Substitutions in a nanobody against a Kineosporia class IV aminotransferase

Target, aminotransferase class IV from Kineosporia: MPDVKERWTGPGRFAPAPNLISPVEVADSWLVDDGRCRGLDLHRARFTRSCGGGERFFDDVVARLPRSGRWFPRVELAQGEFTVQVRPAPPIATEVALRLPGVPDPRRRPSVKGPDLETLVQLRAQTGDGREPVLLSPEGWVREGALSSLMWWRGEVLCAPPEGPGLLPSVTRALVLQIAAGRAQEVRFEQVQAEELAGLECWSMSALHGIRSTGNQVRREAWQAELLGLAAEM

Starting nanobody, numbered sequentially along its chain: EVQLVESGGGLVQPGGSLTLSCAASGFTSDFYYAAWYRQAPGKKRELVAYIIIFFFILYMKSVKGRFTISRDNAKNSVYLQMNSLRAEDTAVYYCAAVESSGDLLYWGQGTLVTVSS

Structure prediction before any mutation:
Amino acid sequence: MPDVKERWTGPGRFAPAPNLISPVEVADSWLVDDGRCRGLDLHRARFTRSCGGGERFFDDVVARLPRSGRWFPRVELAQGEFTVQVRPAPPIATEVALRLPGVPDPRRRPSVKGPDLETLVQLRAQTGDGREPVLLSPEGWVREGALSSLMWWRGEVLCAPPEGPGLLPSVTRALVLQIAAGRAQEVRFEQVQAEELAGLECWSMSALHGIRSTGNQVRREAWQAELLGLAAEM
Amino acid sequence: EVQLVESGGGLVQPGGSLTLSCAASGFTSDFYYAAWYRQAPGKKRELVAYIIIFFFILYMKSVKGRFTISRDNAKNSVYLQMNSLRAEDTAVYYCAAVESSGDLLYWGQGTLVTVSS
């Protein structure tokens, strides 16, 4: 049975959602693994800030989420309606390949998750090759993947694009940077052209997968284990 | 002509406190990202703390619990409250920021903090 989309009708109340085709204004998703979530407070903050409200809705969703199994809920705001779909988690991958060269960022609202989501999903699907498209600023600098944040290694230096309104405020990126700070890991924020990523160990980071790597699985596994260790009970 | 100007550095005894300030001029919108970095003699510049969208605050491990980053958009300013200072905190401290309407990372000129008995 497909997951049922429900709309929030007031505190503690949900009803089946109509089959509504509306542009998504705000969306968010996070992994729920036996009742544990990474960065749930950050997902809540991102969603509710972008919505200008919806705290009670978000809290009502969290109260209803399963405490066993692996889930990937999707919350949305569209045309004044809050909805949730409690989906089984898709398979979690460990590897990624980047689609190079990058493309101009097609997003109208990069710092808000939702409005551009359909466009980004279509961009990723466009070639059928499973590669992660790389989005570029107007000046040609790497921003992020279509559906992920990007980091790369220069030897033992962890590198990332600078923070800015051209990037989605990524929960997984924030958690990885927290891990780096705890390790006293040298971190460099740098603007790069997409060609510079060729041949580097690159990480694609997302709420579902955590860290996926273009190559080095030993380093990825160590960091992924620490990332999963940041999960906390709902 | 965006400028970031740090202030509040100086000489302080171990265990003491300082407040660093960073004032932005030429911004046409609020801070999106603000951070403090530091560079000790002979060392590379390292991230100390950052704040994004008021909610994403990170500290390096050695300063967590002792330093607090904050910002005041009405004054176009970001602050670093440094408590329980140690000799290892001696460095030039730099402010870095991005405004909400742009994507350029700006840097200040730095303010020296010396922690010495």

Every structure and every effect on binding described here comes from computation, not experiment.

1. Q: What verdict would you give Y32L, in the nanobody's CDR1, for binding the target? A: Unfavourable; predicted binding goes down. In the starting design, the first incumbent, Y32 rests against target loop residues G164 and P165. The leucine mutant cannot be placed reliably, but a flat ring plausibly suits this glycine-proline surface better than a branched side chain.

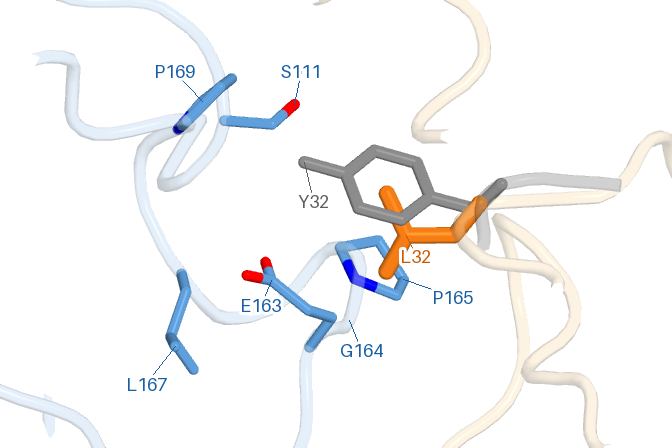
Y32L overlaid on the incumbent's pose near target E163, G164 and P165, with the old side chain gray, the new one orange and target residues blue. Throughout, dashed lines are the polar contacts of just the one model drawn; the text follows the consensus of the predictions, so the two can differ.

2. Q: What's the verdict on V98N, in CDR3? A: Neutral. Predicted binding is about the same. V98 only grazes target E163, G164 and P165, whereas asparagine forms a hydrogen bond to the E163 backbone. That bond may merely repay the cost of taking the amide out of water. The incumbent keeps its valine.

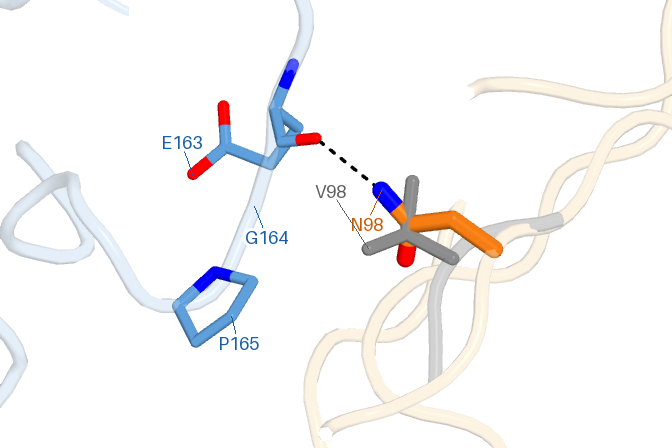
V98N beside target E163, G164 and P165.

3. Q: Is the CDR1 mutant Y33R likely to gain or lose affinity for the target? A: It is predicted to lose affinity. Y33 lies against target E163, and although arginine offers an opposite charge, no dependable bound arrangement emerges. The fit of the tyrosine may matter more than charge pairing.

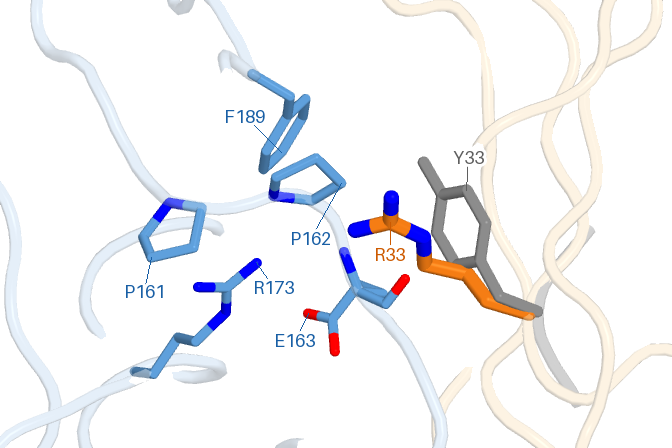
Y33R overlaid on the incumbent's pose near target E163, R173 and F189.

4. Q: Can F55Y, in CDR2, be regarded as beneficial for engagement of the target? A: Yes, it is predicted to be beneficial. F55 sits against target helix residues A45 and R49; tyrosine keeps both and adds R46. Elsewhere, nanobody Y59 gains a backbone hydrogen bond to target Q178. A ring with a polar tip probably suits these arginine-rich surroundings. This mutant becomes the incumbent.

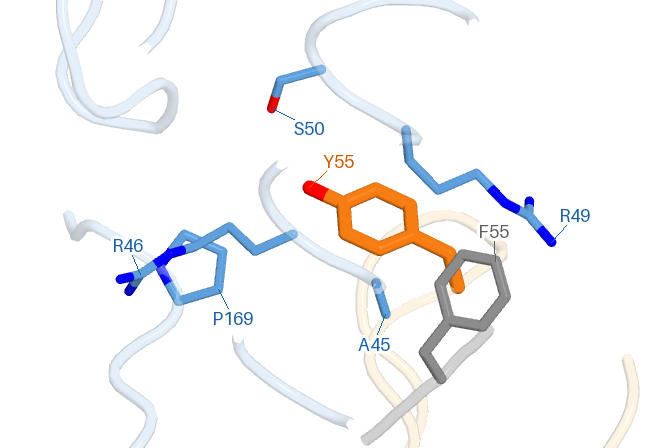
F55Y beside target A45, R46 and R49.

5. Q: Does F56L, in CDR2, damage binding to the target? A: It does; predicted binding suffers badly. F56 nestles among target L42, R46, P169, S170, V171 and A174, a largely nonpolar pocket. The mutant's placement is uncertain, but leucine, although hydrophobic, may be too small to replace the ring.

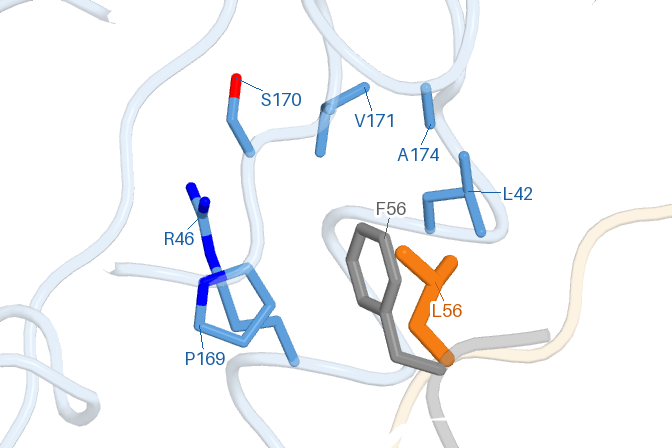
F56L overlaid on the incumbent's pose among target L42, P169, V171 and A174.

6. Q: What verdict would you give F56E, at the same position? A: Unfavourable; predicted binding goes down sharply. The model finds no convincing arrangement to replace the ring's contacts. Glutamate would presumably bury a charge beside target L42, P169 and V171, a cost that nearby R46 seems unable to offset.

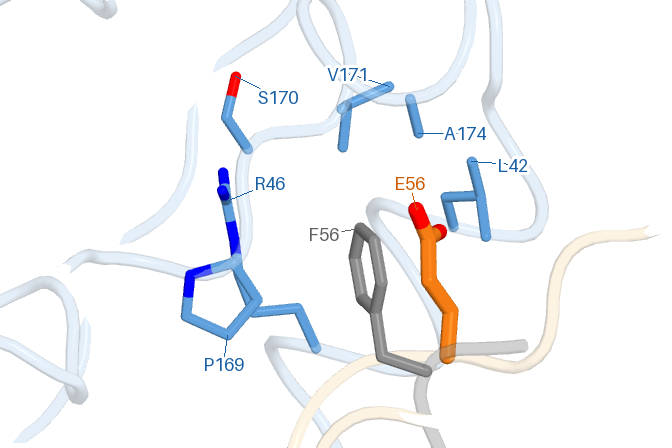
F56E overlaid on the incumbent's pose among target L42, R46, P169 and V171.

7. Q: What's the verdict on Y33H, in CDR1? A: Unfavourable, with much weaker predicted binding. Histidine keeps the tyrosine's contact with target E163 and also touches F189, but the backbone hydrogen bond from nanobody Y59 to target Q178 disappears. The smaller ring may shift how the nanobody sits, so an extra local contact need not mean a better interface.

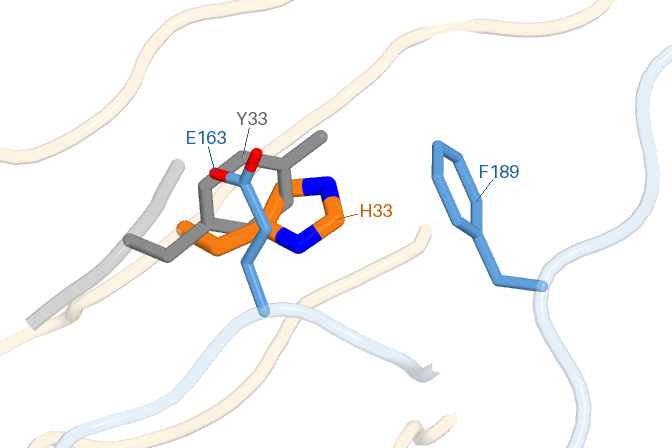
Y33H beside target E163 and F189.

8. Q: Is the Y33K mutant likely to gain or lose affinity? A: It is expected to lose a great deal. Lysine could in principle pair with target E163, where the tyrosine rests, yet the mutant has no well-defined bound position. As with arginine, a flexible positive side chain appears a poor substitute for this ring.

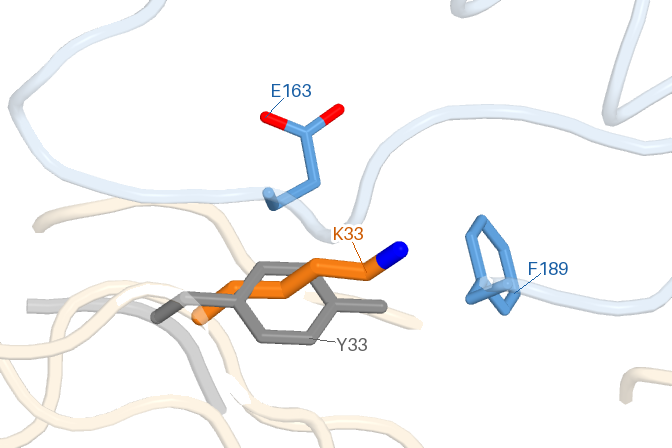
Y33K beside target E163 and F189.

9. Q: Can G102Y, in CDR3, be regarded as beneficial for engaging the target? A: No, it is predicted to be highly detrimental. G102 only brushes target P165, and the mutant cannot be positioned with confidence, so contacts do not explain the loss. The loop may need glycine's small size or backbone freedom.

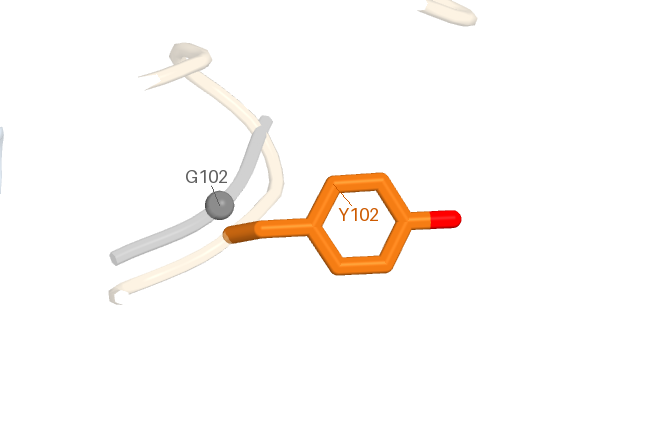
G102Y overlaid on the incumbent's pose, with no target residue close enough to draw.

10. Q: Does Y32F, in CDR1, damage binding? A: It does; computed binding suffers severely. In the incumbent, Y32 touches target S111, G164 and P165. Phenylalanine keeps the last two but loses S111, and nanobody Y59 loses its backbone hydrogen bond to target Q178. Only a hydroxyl is removed, which suggests that it helps seat the nanobody and that a ring alone is insufficient.

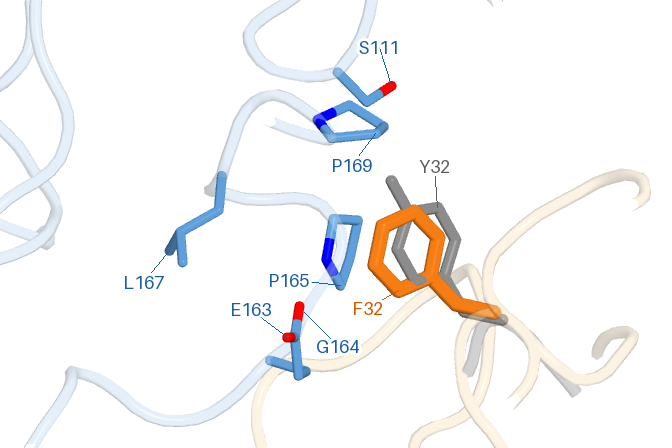
Y32F beside target S111, G164 and P165.

11. Q: What verdict would you give I57T, in CDR2? A: Unfavourable; predicted binding falls steeply. I57 makes only glancing contact with target L42, too little to account for the result, and the mutant yields no trustworthy complex. Isoleucine may support the loop carrying its neighbour F56 in a way that smaller, polar threonine cannot.

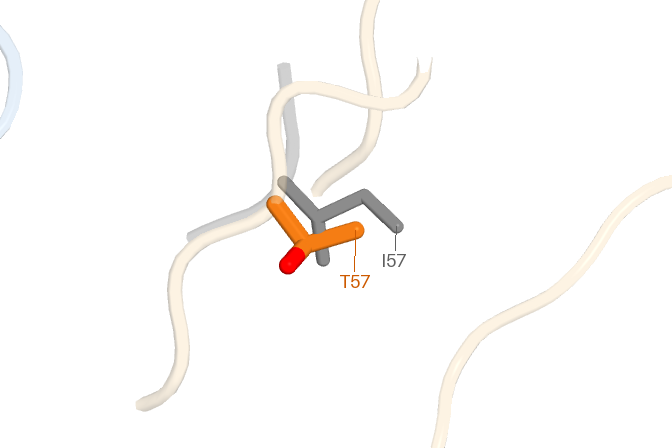
I57T, with no target residue close enough to draw.

12. Q: What's the verdict on I53E, in CDR2? A: Favourable: predicted binding improves greatly. I53 has no lasting contact with the target, while glutamate forms a salt bridge with target R49. The gain probably comes from giving that arginine a charged partner without giving up an existing contact at this position. The mutant, carrying F55Y and I53E, becomes the incumbent.

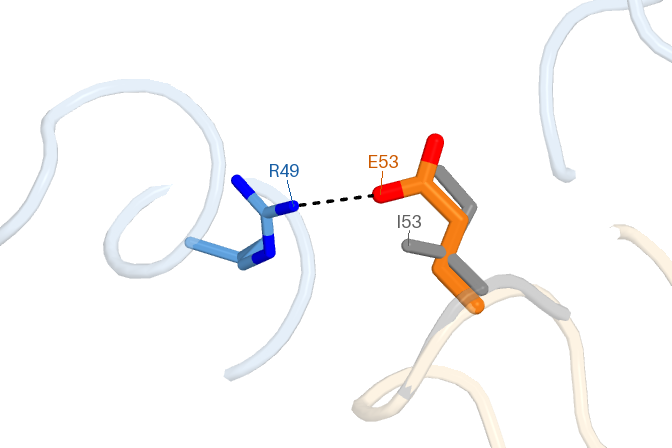
I53E beside target R49.

13. Q: Is the CDR2 mutant Y50V likely to gain or lose affinity? A: It is predicted to lose heavily. Y50 leans on target A174, whereas valine makes no consistent contact. Nanobody F56 also parts from target S170, and target Q178 loses both its hydrogen bond to the nanobody's Y59 backbone and its contact with nanobody K61. A new hydrogen bond from nanobody Y32 to the target's G164 backbone does not compensate. Shortening this side chain seems to disturb the wider fit.

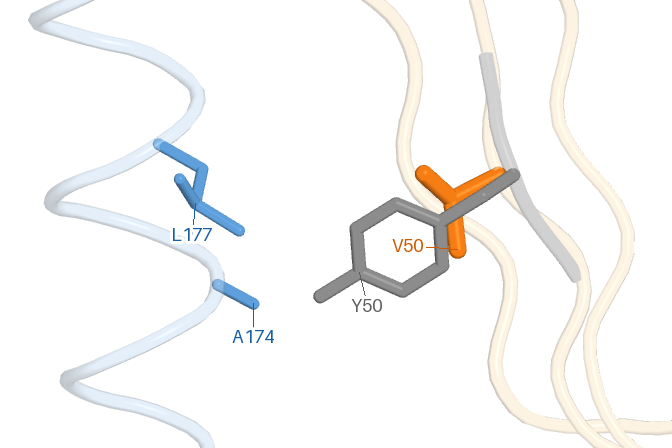
Y50V beside target A174 and L177.

14. Q: Can F56W, in CDR2, be regarded as beneficial? A: No, it is predicted to be inconsequential. Tryptophan keeps the contacts with target L42, P169, S170 and V171, trading A174 for R46. Taken with leucine and glutamate, this suggests that the pocket wants an aromatic ring but gains nothing from a larger one. The incumbent keeps F56.

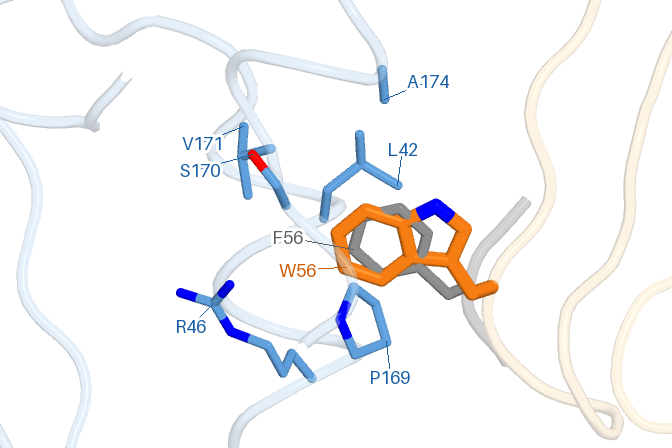
F56W among target L42, R46, P169, S170, V171 and A174.

15. Q: Does Y32D, in CDR1, damage binding to the target? A: It does; modelled binding suffers greatly. Y32 covers target G164 and P165, and with aspartate no reliable binding geometry appears. A short, charged side chain probably cannot cover that surface. Like leucine and phenylalanine, it lacks tyrosine's combination of ring and hydroxyl.

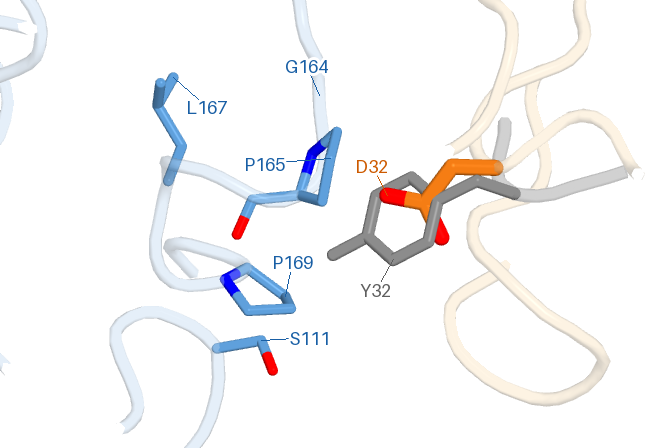
Y32D overlaid on the incumbent's pose near target S111, G164 and P165.

16. Q: What verdict would you give F54D, in CDR2? A: Favourable; predicted binding goes up. F54 has no stable partner on the target, whereas aspartate joins nanobody E53 in forming a salt bridge with target R49. Arginine can engage more than one carboxylate, which may explain the added benefit. This mutant becomes the incumbent.

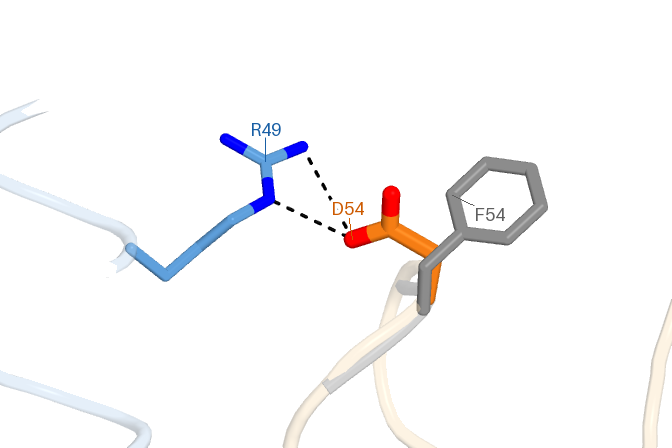
F54D beside target R49.

The best design overall carries I53E, F54D and F55Y, has a confidently modelled interface, and is predicted to bind far better than the start: EVQLVESGGGLVQPGGSLTLSCAASGFTSDFYYAAWYRQAPGKKRELVAYIIEDYFILYMKSVKGRFTISRDNAKNSVYLQMNSLRAEDTAVYYCAAVESSGDLLYWGQGTLVTVSS

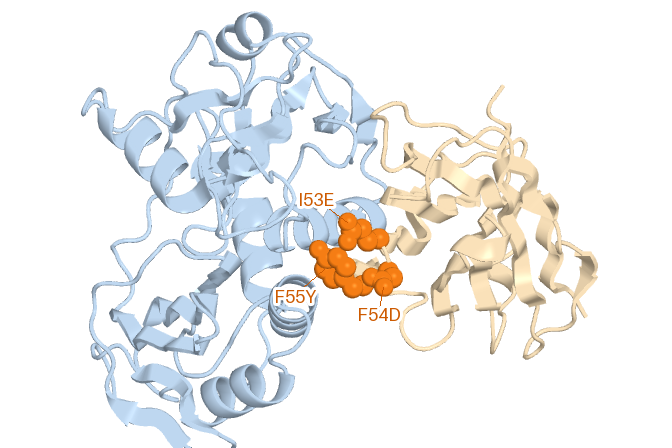
The whole final complex, with the target pale blue, the nanobody pale orange and the side chains of I53E, F54D and F55Y as orange spheres.

The predictions favour a binder whose CDR2 surrounds target R49, with acidic side chains at positions 53 and 54 and tyrosine at 55. Position 56 needs an aromatic ring, phenylalanine or tryptophan, for the pocket around target L42, P169 and V171. Tyrosine is preferred over every replacement tried at nanobody positions 32 and 33, against the target's E163 to P165 loop, and at 50, against target A174. The hydrogen bond from the nanobody's Y59 backbone to target Q178 looks worth preserving, since its loss accompanies several large predicted declines.

The predictions argue against shrinking or charging the rings at nanobody positions 32, 33 and 56, even when an opposite charge lies nearby, and against shortening Y50. Sparse contact does not make a position free to change, as I57T and G102Y show. Added charge is favoured where it replaces a side chain with no steady contact and reaches a complementary partner on the target.